# A minibinder against the helical face of an Anoxybacillus rubrerythrin family protein

A phenylalanine stands out on the helical face of this target, a rubrerythrin family protein from Anoxybacillus. Its ring lies beside a strip of leucine and isoleucine side chains, bordered by arginines and glutamates.

Target sequence: MYYYDPYATYYREQPKTGSIRKLANDLLNGMKGEATAIHFYTQLMQLAKTNEEKLYISHALKDEQAHLQQFVHLYISLFGAQPVYQAESKTFSSFAEGLKIAREDEFEAYEQYRNTYLSTHDQHIRDVFFRAMTDEIEHALRFSILALEQARS

Starting 92-residue minibinder: MTEKEVFKDVRKDLRKIYKNLKEAAKSPAGDEPLKRLASLFGEYLDVFEDFADKHFGNGDDDDDSDEDDEEINKDFKKMVKKLRKVIEKMEQ

Co-folded model of the target and the binder:
């Protein structure tokens, strides 16, 4: 299932230096990942049963919405254009499978955002990616807690 | 997935975190955001250590006598020690 954005179907290249083009791609990949996560967590929430599960999933969902807004804003401010990106459809057959996917995706997002954070000296860009990377690793750790608790029941 | 399988996945993730923090610790000290990240990992590490002790044995001689459980906890404790050392260096 897509996160629908009327501009998400277009790819836009930046004809600038290699480092600024990499940043544009990092932001577009981040937006794709955040939009994917927003849709995924909306579906995962439907299977949540405990207050802890609902709390952790809703916290992650709110954070991903904030990250997407920040990445879109940053992209527009840097490149003067609307970003084009598209959420992926991801499916799962059980809450446990959904938690496994969530843990893996959050950890991968943490590593991606950390790489961008380390590759720039611009303080504003560093602040945006630092927030995102620390939120994502906390989500991964919390989903790990849920996965362990789910495996016990 | 079994509880053991999930825990082994978690341990694999923590091992990757260890590598990331170890790489970050090579940078000149004073990066306050990275210190906050290290502190976050330390808090959650306590949760996973408590889980491992409770469910894979902290030297308990239980009826299960599962040698795999003891080895899982022992291997995890080694990783925890390495990760805590890196966290301490980053928090200096």
């Amino acid at each position: 299932m897509y996160y629908y954005d009327p501009y998400a179907t277009y790819y836009r290249e930046q004809p600038k230096t290699g480092s600024i083009r990499k940043l544009a791609n990092d932001l577009l990949n981040g937006m794709k990942g955040e939009a994917t996560a927003i849709h995924f967590y909306t579906q995962l929430m439907q299977l949540a049963k405990t207050n802890e599960e609902k709390l952790y999933i809703s916290h992650a969902l709110k954070d991903e919405q904030a990250h997407l807004q920040q990445f879109v804003h940053l992209y527009i401010s840097l490149f003067g254009a609307q970003p084009v990106y598209q959420a992926e459809s991801k499916t799962f057959s059980s809450f446990a499978e959904g938690l496994k996917i969530a843990r893996e995706d959050e950890f991968e997002a943490y590593e991606q955002y950390r790489n961008t954070y380390l590759s720039t000296h611009d303080q504003h860009i560093r602040d945006v990616f630092f927030r995102a990377m620390t939120d994502e690793i906390e989500h991964a750790l919390r989903f790990s807690i849920l996965a362990l608790e789910q495996a016990r029941s | 997935m079994t509880e053991k399988e999930v825990f082994k996945d978690v341990r694999k993730d923590l091992r990757k975190i260890y590598k990331n923090l170890k790489e970050a610790a090579k940078s000149p000290a004073g990066d306050e955001p990275l210190k906050r990240l290290a502190s976050l990992f330390g808090e959650y590490l306590d949760v996973f250590e408590d889980f491992a002790d409770k469910h894979f044995g902290n030297g308990d001689d239980d009826d299960d006598s599962d040698e795999d459980d003891e080895e899982i906890n022992k291997d995890f404790k080694k990783m925890v020690k390495k990760l805590r050392k890196v966290i301490e260096k980053m928090e200096q």

That phenylalanine is the target's F107, and the strip runs through I137, L141, I145 and L148, which the starting binder covers with helices 1 and 2. Each design below makes one or more swaps in the current lead and is compared with it. All structures and outcomes come from computational prediction, not from experiment.

## The hydrophobic strip

The first design combines E3D, F41L and F48W, and predicted binding is far weaker. In the current lead, binder E3 forms a salt bridge with target R152, binder F41 rests on target I137 and L141, and binder F48 lies against target L141, S144, I145 and L148. The variant has no reliable bound arrangement. A shorter acid, a lost ring or an oversized indole could each be responsible.

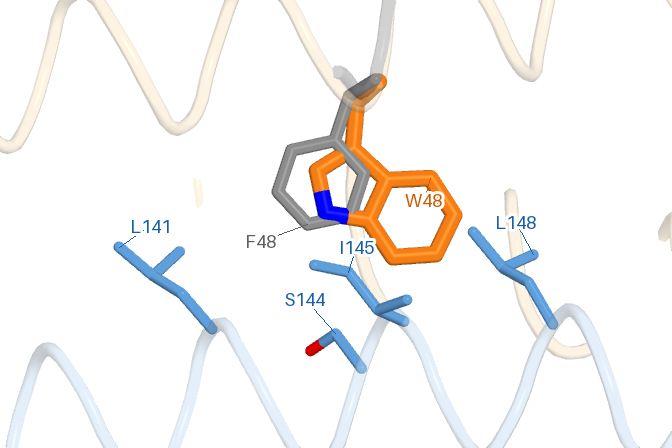
F48W, laid onto the earlier pose, near target L141, S144, I145 and L148, with the old side chain gray, the new one orange and target residues blue. In every panel, a dashed line is a polar contact in that particular model; the text goes by what most predictions agree on, which may be fewer bonds.

V10E, alone in helix 1, is predicted to diminish binding sharply. The binder's valine sits against target S144 and L148, and with glutamate the model cannot place the binder with confidence. The likely cost is burying a charge where it loses water and finds little compensation.

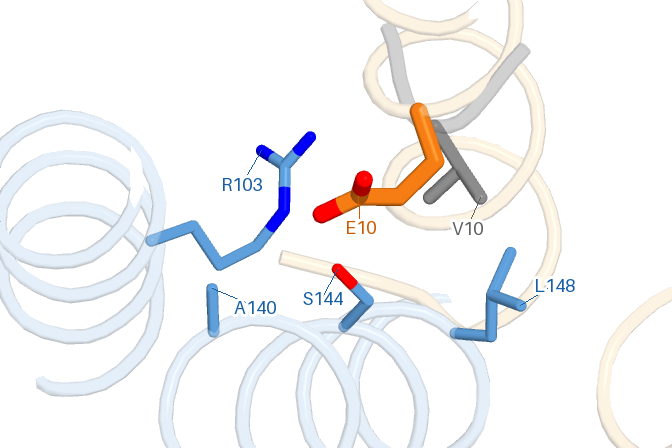
V10E, laid onto the earlier pose, with target R103, A140, S144 and L148.

Y44A in helix 2, together with I72L and F76V in helix 4, is predicted to boost binding greatly. Binder Y44 hydrogen bonds to target E138 and R142 and leans on L141 and I145, whereas alanine touches only L141. Binder positions 72 and 76, previously without steady contacts, both reach target R152, and the pose shifts. Helix 1 gains a salt bridge from D9 to target K100 and a hydrogen bond from N20 to target E111, while binder L40 leaves target E138.

Removing the tyrosine may let helix 4 settle onto the strip, although no swap is tested separately. This design becomes the current lead, carrying all three forward.

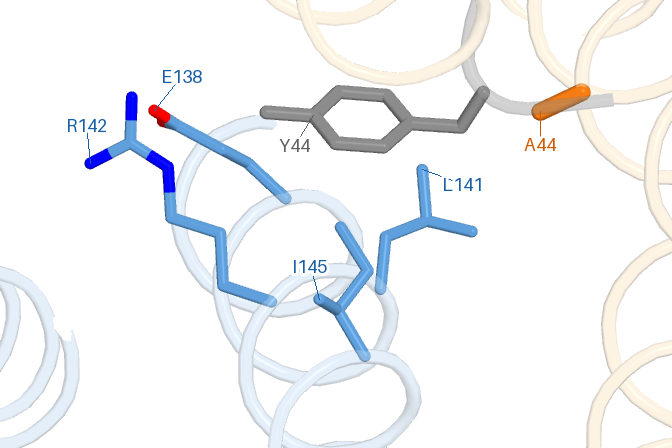
Y44A with target E138, L141, R142 and I145.

With I87L in helix 4, predicted binding is essentially unchanged. Binder I87 lies against target E138, L141 and R142, surface that Y44 covers in the starting design. Leucine meets the same residues, so the position of the branch seems unimportant. The current lead keeps isoleucine.

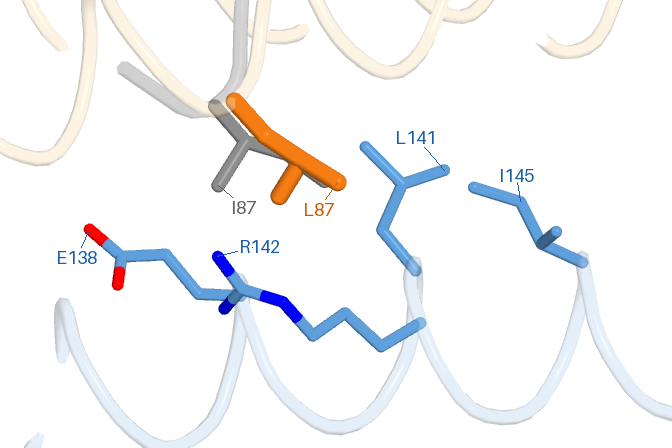
I87L with target E138, L141, R142 and I145.

## The aromatic patch and the flanks of the strip

I17T in helix 1 is predicted to stabilize the complex. The binder's isoleucine touches target F107, and threonine reaches both F107 and Y110. Binder F41 also gains F107 and M1 regains target K100, while binder L14 loses target L141 and N20 no longer presses against target R114. Threonine is smaller and more polar but keeps the branched shape, which may let the helix sit more snugly against the rings. T17 joins the current lead.

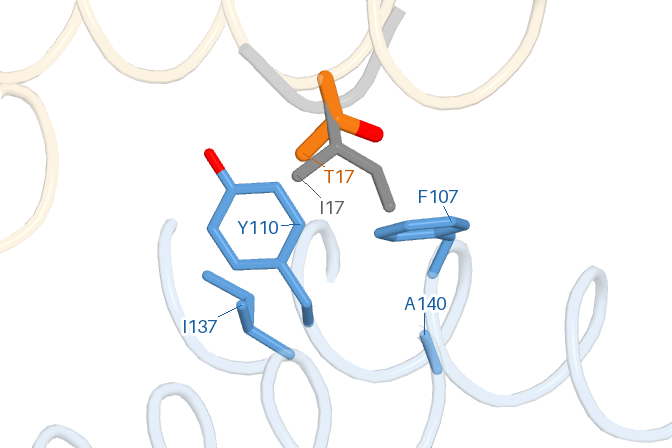
I17T with target F107, Y110, I137 and A140.

One turn along, N20Q leaves predicted binding about the same. Binder N20 already hydrogen bonds to target Y110, E111 and R114. Glutamine keeps those bonds and adds nonpolar contact with the same residues, but binder L21 loses its backbone hydrogen bond to target Y110. Gains and losses may cancel, and asparagine stays.

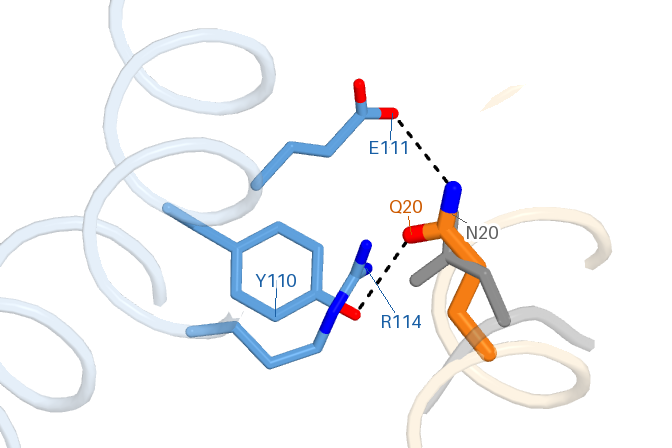
N20Q with target Y110, E111 and R114.

Predicted binding is also unchanged by L83M in helix 4. Leucine and methionine both rest on target I145, and a new contact between binder V10 and target L148 brings no evident benefit. Either nonpolar chain appears adequate, and the swap is not kept.

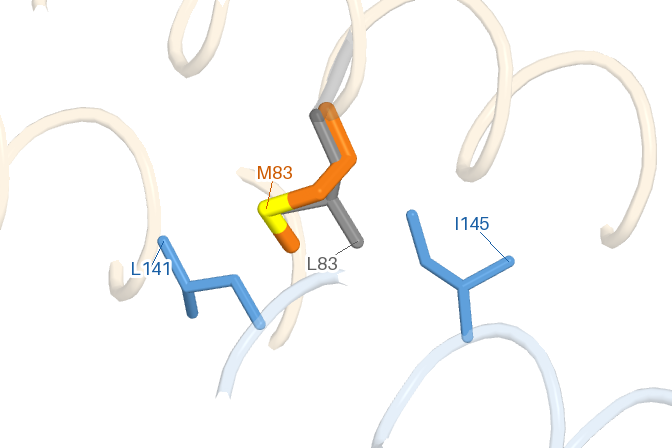
L83M with target L141 and I145.

A29N, in the loop after helix 1, has no appreciable effect on predicted binding. Binder A29 touches target L118 and makes a backbone hydrogen bond with R126. Asparagine retains both and adds a hydrogen bond to the L118 backbone. At the edge of the site, such a bond may merely replace one to water, and A29 remains.

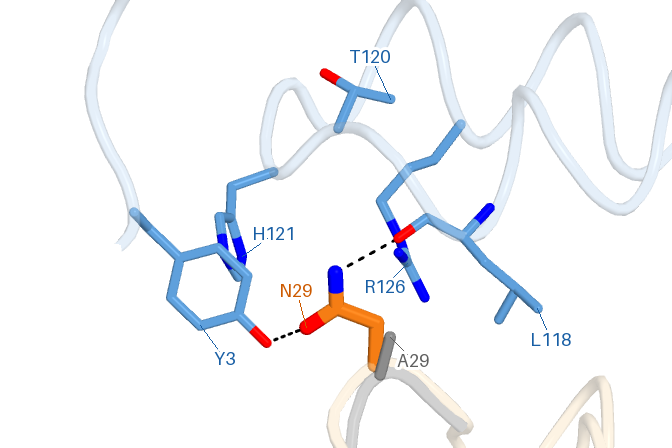
A29N with target L118, T120, H121 and R126.

The design with V10D, L37W and A44F is predicted to destabilize the complex severely. In the current lead, binder V10 contacts target R103 and S144, L37 fits against target F130, T134 and I137, and A44 touches target L141. No dependable pose emerges for the variant. Aspartate repeats the charge seen in V10E, and either large ring could crowd the interface, so the cause cannot be assigned to one swap.

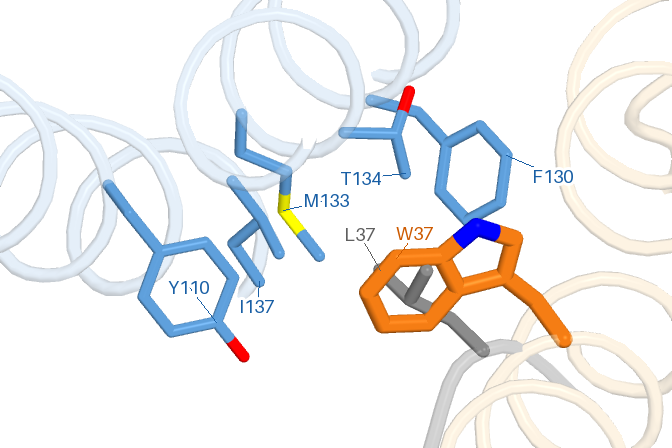
L37W with target Y110, F130, M133, T134 and I137.

For L14Y in helix 1, predicted binding holds level. The binder's leucine touches target F107, while tyrosine also reaches L141 and S144 and hydrogen bonds to the serine. Farther away, binder A29 loses its backbone bond to target R126. There seems to be room for a ring here, but filling it brings no net gain, so leucine stays.

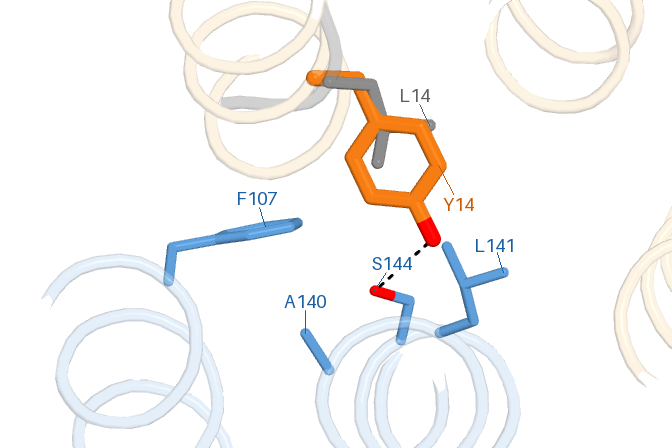
L14Y with target F107, A140, L141 and S144.

## The charged rim

N73D in helix 4 leaves predicted binding unchanged. The hydrogen bond from binder N73 to target R152 becomes a salt bridge. Charge pairs near solvent often yield little, because both partners give up water to form them, which may explain the result. The current lead retains N73.

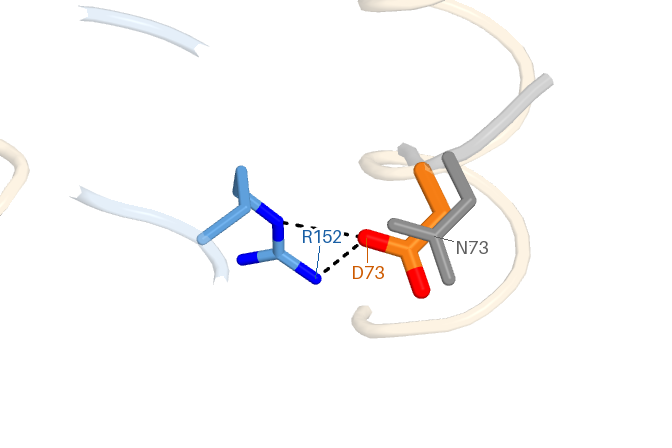
N73D with target R152.

Combining N20Q with D69E and R84K in helix 4 gives much the same predicted binding as the current lead. Binder Q20 makes the contacts it makes as a lone swap. Binder D69 only grazes target R152, whereas the longer glutamate forms a salt bridge. Lysine at binder position 84 preserves the arginine's salt bridge with target E52 but loses its hydrogen bond to Y56. None of these swaps is carried forward.

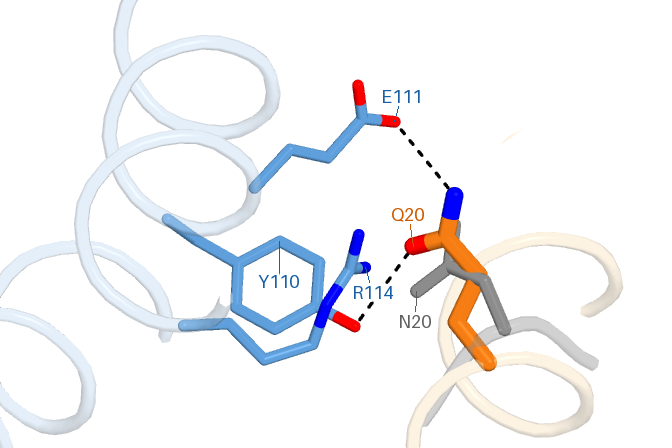
N20Q with target Y110, E111 and R114.

With E91N, near the binder's C terminus, predicted binding again barely moves. Binder E91 pairs with target R142 and makes a backbone hydrogen bond with E138, but also brings its charge close to that glutamate. Asparagine instead hydrogen bonds to target R131 and E138. Losing an attraction along with a repulsion plausibly evens out, and E91 stays.

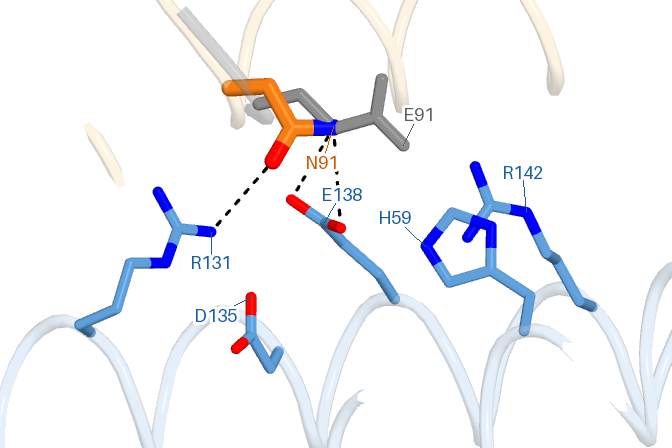
E91N with target R131, E138 and R142.

## Side-chain size along the strip

I87V in helix 4 makes little difference to predicted binding. Valine, though a carbon shorter, still meets target E138, L141 and R142. Together with I87L, this suggests that the spot accepts a range of branched nonpolar shapes. Isoleucine is retained.

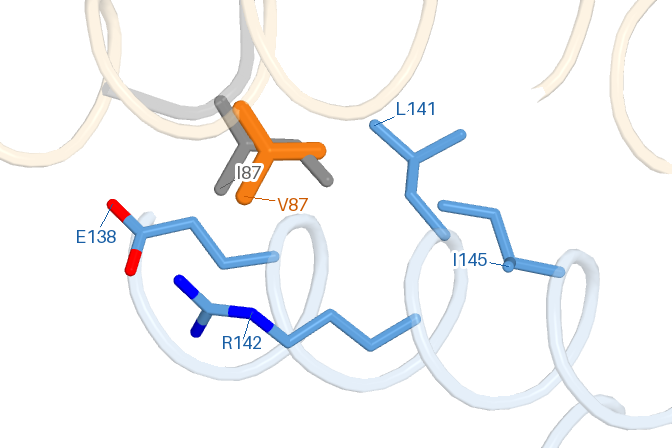
I87V with target E138, L141, R142 and I145.

Predicted binding is likewise unchanged with F41I in helix 2. The binder's ring spans target F107, I137 and L141, while isoleucine touches only I137. Binder L14 picks up target L141 and R84 gains a salt bridge with target E149, as V6 and F7 lose target A151 and L148 respectively. Other residues may compensate, so the ring appears dispensable in this pose, though the current lead keeps it.

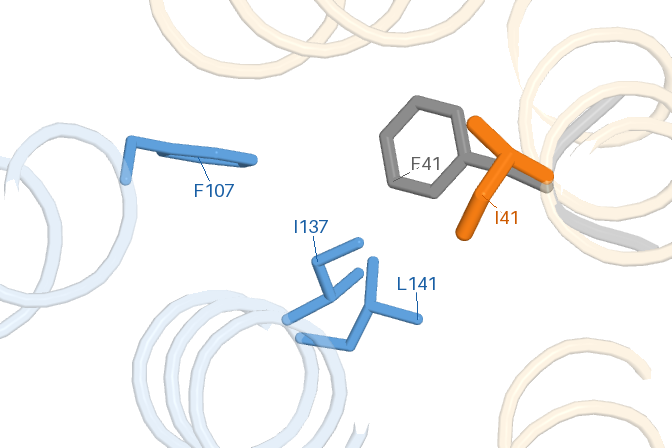
F41I with target F107, I137 and L141.

F7Y, D9S and V10I, all in helix 1, together leave predicted binding about the same. Tyrosine at binder position 7 stays on target L148. Serine at position 9 trades a salt bridge with target R103 for a hydrogen bond and removes a like-charge approach to E104. Isoleucine at position 10 keeps target R103 and S144 and adds L148, consistent with a preference for nonpolar side chains there. These swaps are not adopted.

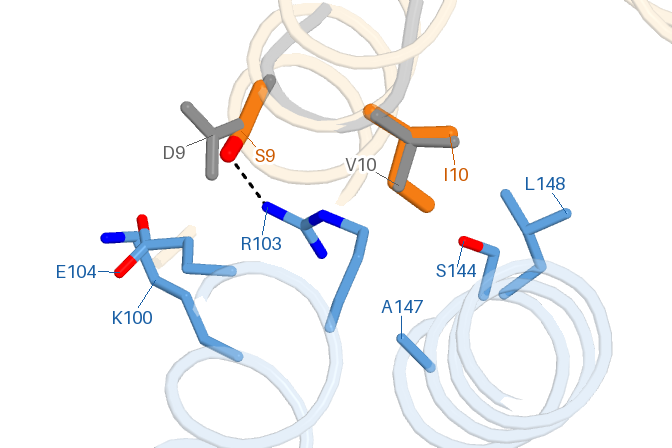
V10I and D9S with target K100, R103, E104, S144, A147 and L148.

## The whole interface

The best design carries I17T, Y44A, I72L and F76V. Its modelled interface is confident, and its predicted binding is far stronger than that of the starting design.

Final sequence: MTEKEVFKDVRKDLRKTYKNLKEAAKSPAGDEPLKRLASLFGEALDVFEDFADKHFGNGDDDDDSDEDDEELNKDVKKMVKKLRKVIEKMEQ

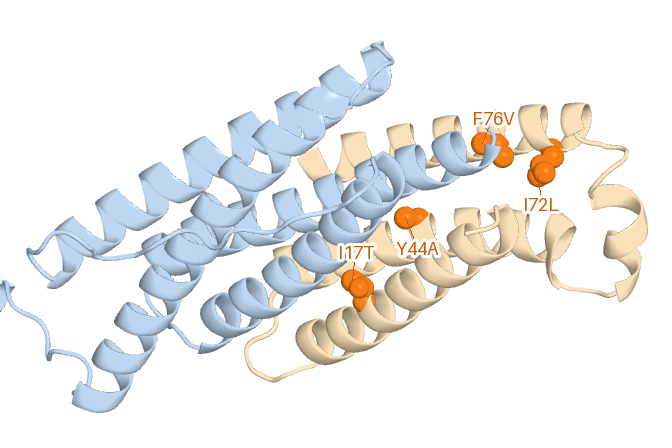
The final complex, with the target pale blue, the binder pale orange and side chains that differ from the start as orange spheres.

The predictions favor nonpolar coverage of the target's strip by binder helices 1, 2 and 4. Binder L37, F41, A44 and F48 follow it from target F130 to L148, while V80, L83, I87 and M90 cover target I145, L141 and I137. Positions 41, 83 and 87 tolerate other nonpolar side chains. Alanine at 44, with leucine at 72 and valine at 76, is favored as a set, although V76 has no steady target contact in the final model.

Against target F107 and Y110, the predictions prefer threonine to isoleucine at binder position 17, with an amide at 20 bonding to target Y110, E111 and R114. Binder position 10, facing target S144, suits valine or isoleucine, and an acid there is the clearest thing to avoid. Large rings introduced at binder positions 37, 44 and 48 deserve caution, though each appears only alongside other swaps.

Around the rim, binder E3, D13, K16, D31 and R84 pair with target R152, R103, E111, R126 and E52 respectively. The extra hydrogen bonds and salt bridges tried at the edges bring no predicted gain, so the models favor attention to how closely the helices fit the strip and the aromatic patch.